Editing a nanobody against a Nocardia NTF2 family protein

The target is a nuclear transport factor 2 family protein from Nocardia cyriacigeorgica.

Target sequence: MASRSSTASFSPDVADTVRLDYTSLNGGEPVTVTPAQIVAAWRETLGGFDATQHLLGNHLVTVDGDRAVCTASFQATHRKSDAVGACLWTLGGTYRFDLVRAGGAWQISGVVMTATWGDGNRALLP

Starting nanobody, numbered sequentially: QVKLEESGGGLVQAGGSLRLSCAASGRTDNINFMGWFRQTPGKERELVAAIFFRTGETHYADSVKGRFTISRDNAKSTVYLQMNSLKPEDTAVYYCAAGKFAFVFSYWGPGTQVTVSS

Predicted starting complex, target first:
Amino acid sequence: MASRSSTASFSPDVADTVRLDYTSLNGGEPVTVTPAQIVAAWRETLGGFDATQHLLGNHLVTVDGDRAVCTASFQATHRKSDAVGACLWTLGGTYRFDLVRAGGAWQISGVVMTATWGDGNRALLP
Amino acid sequence: QVKLEESGGGLVQAGGSLRLSCAASGRTDNINFMGWFRQTPGKERELVAAIFFRTGETHYADSVKGRFTISRDNAKSTVYLQMNSLKPEDTAVYYCAAGKFAFVFSYWGPGTQVTVSS
Repeated sequence: MASRSSTASFSPDVADTVRLDYTSLNGGEPVTVTPAQIVAAWRETLGGFDATQHLLGNHLVTVDGDRAVCTASFQATHRKSDAVGACLWTLGGTYRFDLVRAGGAWQISGVVMTATWGDGNRALLP
Repeated sequence: QVKLEESGGGLVQAGGSLRLSCAASGRTDNINFMGWFRQTPGKERELVAAIFFRTGETHYADSVKGRFTISRDNAKSTVYLQMNSLKPEDTAVYYCAAGKFAFVFSYWGPGTQVTVSS
């Protein structure tokens, strides 16, 4: 269990579909996606960098029956060594993970990413 | 500001084929994926197919897998949906959509009607 993960203190499954809200970064509306679609989107975005580090911390979990919310802070740094200008872009903010208990196991059913700051070469911004 | 415009819809007999096109214009330099959704009256929009621009990966709804093919031209501002072996159940308004990050589709076309007669 690596400290780089948002699940360092617990390891819930991901539900068959997940509501994603990344609208603070790109606008638009939340979407409902499958885990395979999430992985493909991350591969598309992150594969364009020659290094990425996405760190989460400050996890706080609140449980209410068969539902839970986990909040965390994140810092996501992206490096592209052949960039015009500086080679780093860092995005910071918070995640909210919505969880439901199904079949005795917790599953992530929703993710809200709230970007609150960025630093570095904005031309690298995914 | 990205503008999407669909074309190629129409009426076709079951078993036939259609090819939809979607042209993107405006600030297209940060579009990282495009896709097609469809909607029948009284139902929510359904993802039909998507293509990621850097990796070339494609994704399809189970109901169209093997019959529909999404592709992108080398100019990278136009995507196509080749629809073969069409069924009456494929009748819907088809929307082109595009996004930048996290499989969030932020830009939508006005839609084009596809009608498959029995």

All structures and effects on binding are a model's plausible estimates, not measurements.

The first variant has threonine in place of Ser106, and its predicted target engagement is comparable to that of the parent sequence, the best design so far. In CDR3, serine grazes the target's Asn26 and Gly27. Threonine rests against both and hydrogen-bonds to the Asn26 backbone, without evident benefit. The edit is not kept.

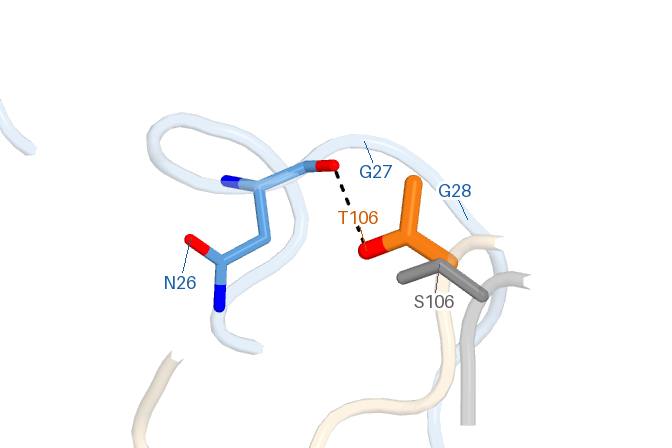
Threonine (orange) in place of Ser106 (gray), with target Asn26, Gly27 and Gly28 (blue). Each close-up shows one of several predicted models, with close polar atoms joined by dashes; only those that persist from model to model count as bonds in the text.

Glycine in place of Phe101, with glutamine in place of Ala102, renders the modelled binder less sticky. The phenyl ring lies against target Tyr22, Leu25, Thr45 and Pro126, a surface glycine cannot cover. The pose shifts and glutamine reaches target Leu25, Leu125 and Thr45, apparently without compensating. Both edits are dropped.

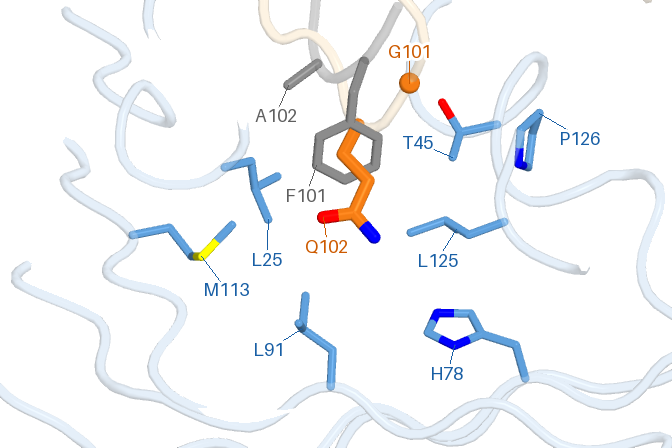
Glycine in place of Phe101 and glutamine in place of Ala102, near target Leu25, Thr45, Leu125 and Pro126.

Computationally, the binder carrying histidine in place of Asn32 and glutamate in place of Ser106 binds unfavorably compared with the parent sequence. Two marginal contacts give way to histidine against target Pro126 and glutamate against target Asn26. Elsewhere, binder Arg54 and Ala102 lose some packing while other contacts form, leaving no clear cause. Neither edit stays.

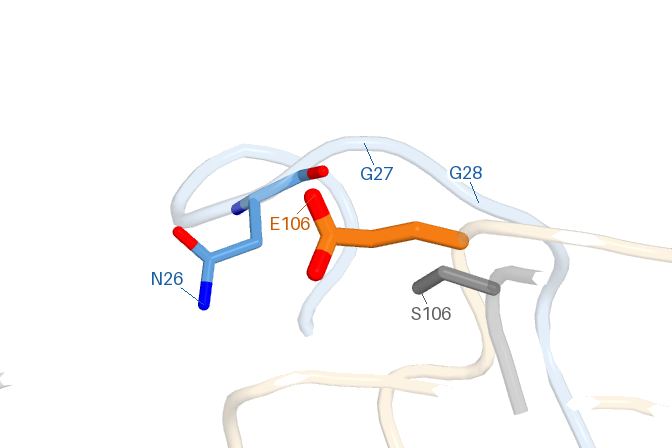
Glutamate in place of Ser106, with target Asn26, Gly27 and Gly28.

The variant with glycine in place of Lys100 is expected to keep about the same affinity. Most of the lysine's contact with target Pro126 disappears, while binder Phe101 and Ala102 reach target Leu125 and Trp42, respectively. The side chain seems dispensable, but the parent sequence is retained.

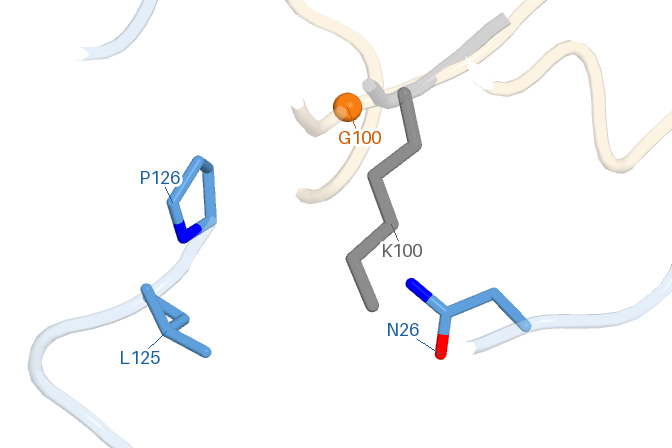
Glycine in place of Lys100, with target Asn26, Leu125 and Pro126.

With glycine in place of Asn32 and tryptophan in place of Phe53, interaction is predicted to be strongly disfavored. In the parent sequence, Asn32 brushes target Glu44 and Phe53 makes a backbone hydrogen bond to it. The variant cannot be placed reliably. Added flexibility or bulk may disturb these binder loops, and both edits are discarded.

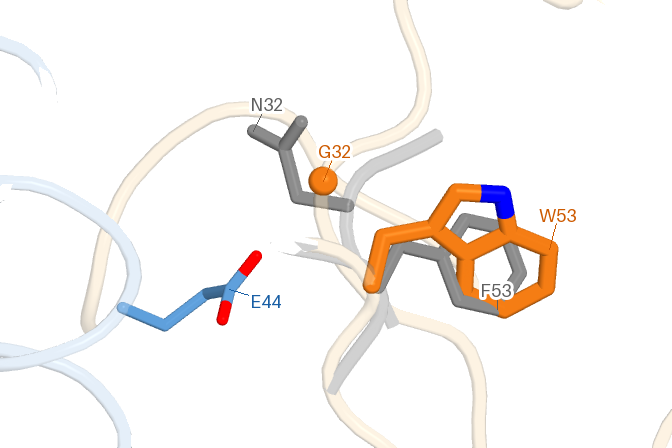
Glycine in place of Asn32 and tryptophan in place of Phe53, with target Glu44.

The variant with isoleucine in place of Phe52 and serine in place of Thr55 is a far weaker predicted binder. Phe52 covers Ala40, Ala41 and Glu44 on a target helix, while Thr55 meets target Arg43 and hydrogen-bonds to Glu44. No dependable pose emerges, perhaps because smaller side chains cover the helix poorly. The parent sequence stands.

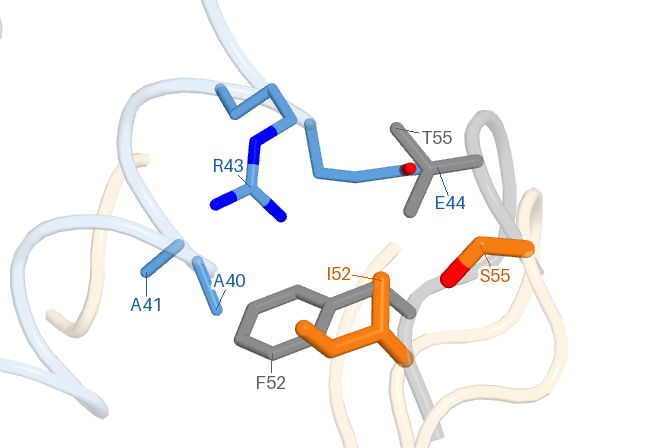
Isoleucine in place of Phe52 and serine in place of Thr55, with target Ala40, Ala41, Arg43 and Glu44.

Histidine in place of Arg54, with lysine in place of Val104, reduces predicted target engagement. Arg54 hydrogen-bonds to the target backbone at Arg43 and Glu44, which the shorter histidine may not reach. Val104 makes only glancing contacts. The new pose is uncertain, so neither edit can be singled out, and neither is kept.

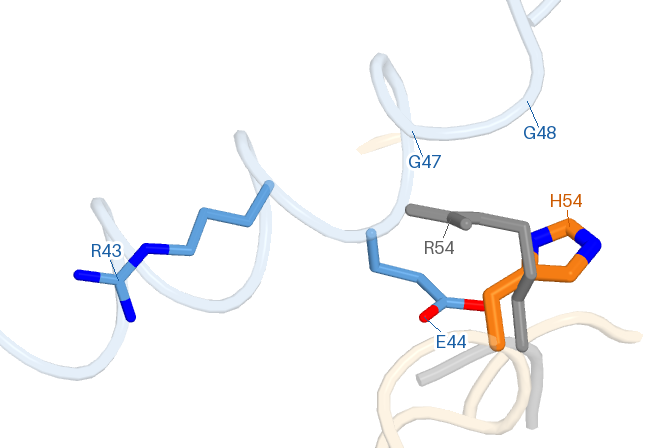
Histidine in place of Arg54, with target Arg43, Glu44, Gly47 and Gly48.

Tyrosine in place of His59 makes the modelled binder less sticky. Histidine sits against target Ala40, whereas tyrosine only skims Gln37. The larger ring may fit this part of the helix less well, although contacts also change elsewhere. His59 stays.

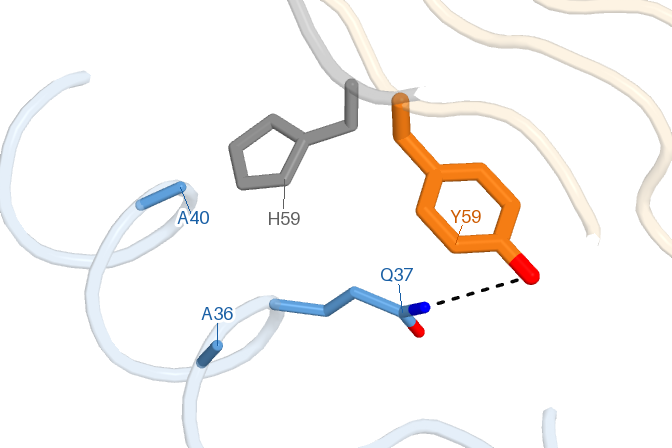
Tyrosine in place of His59, with target Ala36, Gln37 and Ala40.

Computationally, the binder carrying asparagine in place of Ser106 binds comparably to the parent sequence. A light touch becomes hydrogen bonds to the target backbone at Asn26 and Gly27. As with threonine, these may merely replace bonds to water. Serine remains.

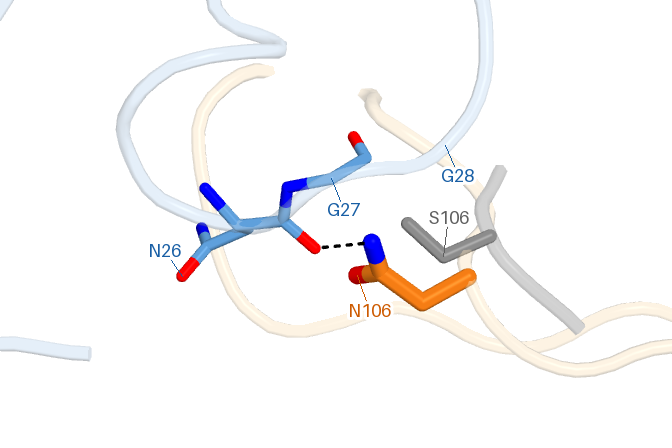
Asparagine in place of Ser106, with target Asn26, Gly27 and Gly28.

The variant with arginine in place of Phe53 and glutamine in place of Glu57 is expected to lose affinity. Phe53 makes a backbone bond to target Glu44, and Glu57 forms a salt bridge with target Arg43. Neutral glutamine cannot preserve that charge pair, a possible cause, but the edits are coupled and the pose is unresolved. Both are set aside.

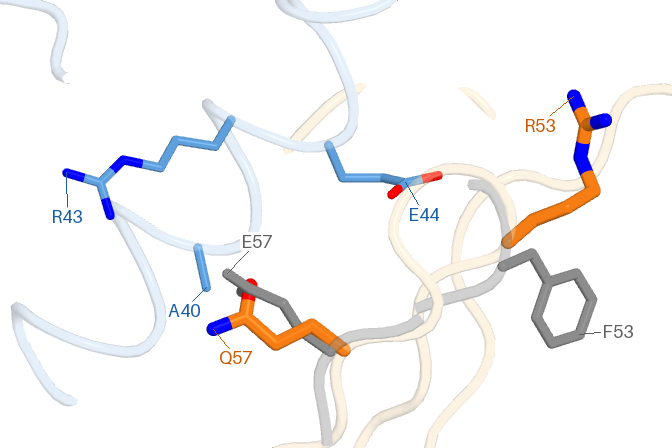
Arginine in place of Phe53 and glutamine in place of Glu57, with target Ala40, Arg43 and Glu44.

With valine in place of Arg54 and lysine in place of Phe101, predicted interaction is heavily disfavored. Valine lacks arginine's side-chain hydrogen-bond donors, and lysine brings charge to a position facing the target's nonpolar Leu25 and Pro126. Either could explain the lack of a reliable pose. Neither is retained.

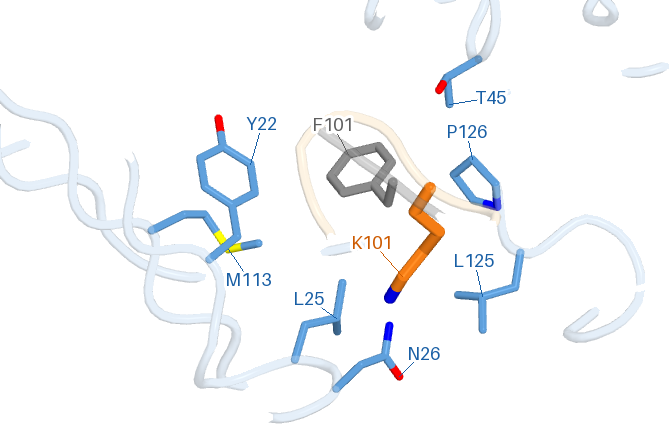
Lysine in place of Phe101, near target Tyr22, Leu25, Thr45 and Pro126.

The variant with asparagine in place of Val104 and tyrosine in place of Phe105 is a stronger predicted binder than the parent sequence. Where valine only grazes the target, asparagine hydrogen-bonds to the backbone of Tyr22, Asn26 and Gly27 and nestles against Tyr22 and Leu25. Tyrosine meets target Val31, whereas Phe105 has no steady partner. The framework also engages, with binder Phe37, Glu44 and Arg45 reaching target Val31, Thr32 and Glu29, respectively, while binder Phe103 leaves target Val33 and Gln37. An amide plausibly suits this loop's available backbone, but the edits share the credit. Both enter the parent sequence.

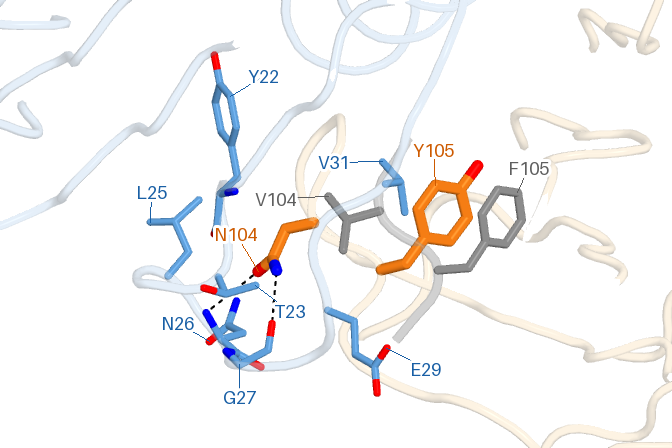
Asparagine in place of Val104 and tyrosine in place of Phe105, near target Tyr22, Asn26, Gly27 and Val31.

Tryptophan in place of Phe52, with phenylalanine in place of Ser106, greatly reduces predicted engagement. Tryptophan may crowd the target helix at Ala40 and Ala41. Ser106 now hydrogen-bonds to the backbone of target Asn26, where a bulky nonpolar ring may also fit badly. No trustworthy pose distinguishes these explanations, and both edits are dropped.

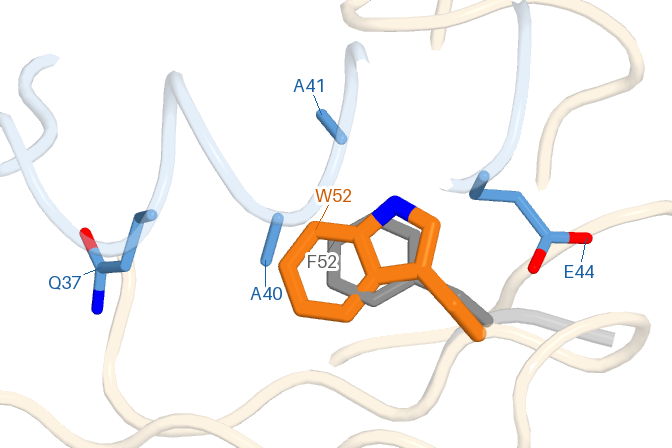
Tryptophan in place of Phe52, with target Gln37, Ala40, Ala41 and Glu44.

Serine in place of Phe52 renders the modelled binder far less sticky. The ring covering target Ala40, Ala41 and Glu44 is gone, and the binder finds no settled position. This single edit suggests that the ring's packing anchors the interface. It is not kept.

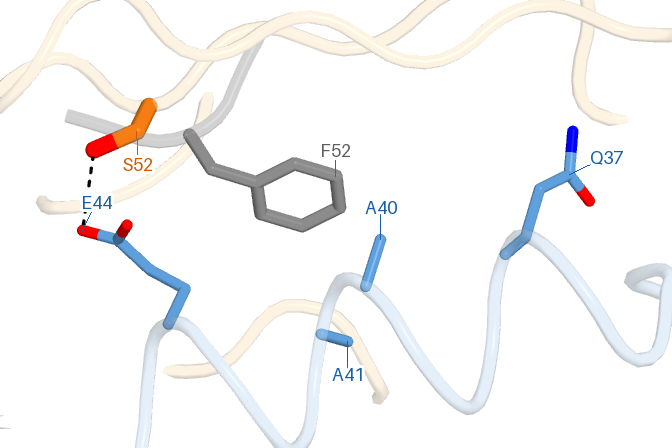
Serine in place of Phe52, with target Gln37, Ala40, Ala41 and Glu44.

Computationally, the binder carrying tyrosine in place of Phe52 and valine in place of Phe101 binds favorably compared with the parent sequence. Tyrosine preserves the same three helix contacts. Valine keeps target Leu25 but gives up Thr45 and Pro126. Binder Leu47 gains a backbone hydrogen bond with target Gln37, while binder Arg45 loses its salt bridge. These exchanges do not clearly explain the gain. Both edits are carried forward.

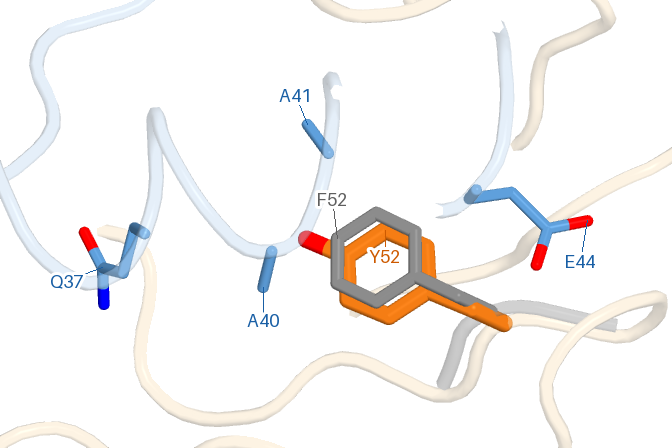
Tyrosine in place of Phe52, with target Gln37, Ala40, Ala41 and Glu44.

The variant with isoleucine in place of Phe103 is expected to gain affinity. By now Phe103 sits among target Leu20, Tyr22, Ile38, Ala41 and Trp42, and isoleucine retains Leu20, Tyr22 and Trp42. Despite its shorter reach, the branched side chain may fit this hydrophobic patch more comfortably. The edit is kept.

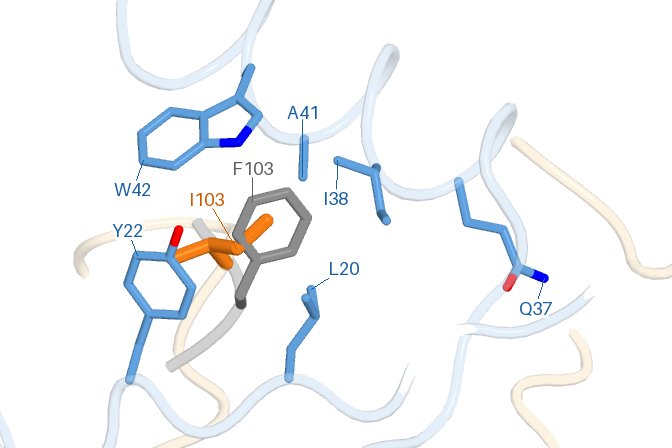
Isoleucine in place of Phe103, near target Leu20, Tyr22, Ile38, Ala41 and Trp42.

The best design carries Tyr52, Val101, Ile103, Asn104 and Tyr105. It is predicted to bind far better than the start, with a confidently modelled interface.

Final sequence: QVKLEESGGGLVQAGGSLRLSCAASGRTDNINFMGWFRQTPGKERELVAAIYFRTGETHYADSVKGRFTISRDNAKSTVYLQMNSLKPEDTAVYYCAAGKVAINYSYWGPGTQVTVSS

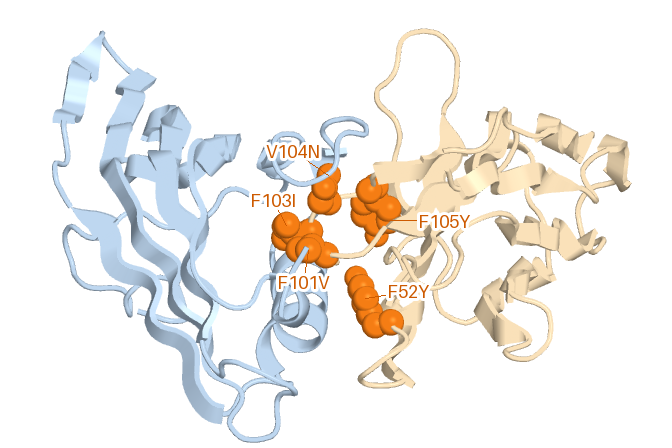
The final complex, with the target pale blue, the binder pale orange and side chains that differ from the start as orange spheres.

Against the target helix, the predictions favor phenylalanine or tyrosine at binder position 52, with Arg54 and Thr55 supplying hydrogen bonds, Glu57 pairing with target Arg43, and histidine rather than tyrosine at 59. In CDR3 they favor a nonpolar residue at 101 against target Leu25, isoleucine at 103 in the hydrophobic patch, and the pair Asn104 and Tyr105 along target residues 22 to 31, where the framework also makes contact.

They argue against serine at binder position 52 and, less certainly because the edits come in pairs, against isoleucine or tryptophan there, glycine or lysine at 101, and replacing Arg54. Lys100 appears to contribute little, and extra hydrogen bonds from position 106 bring no predicted gain.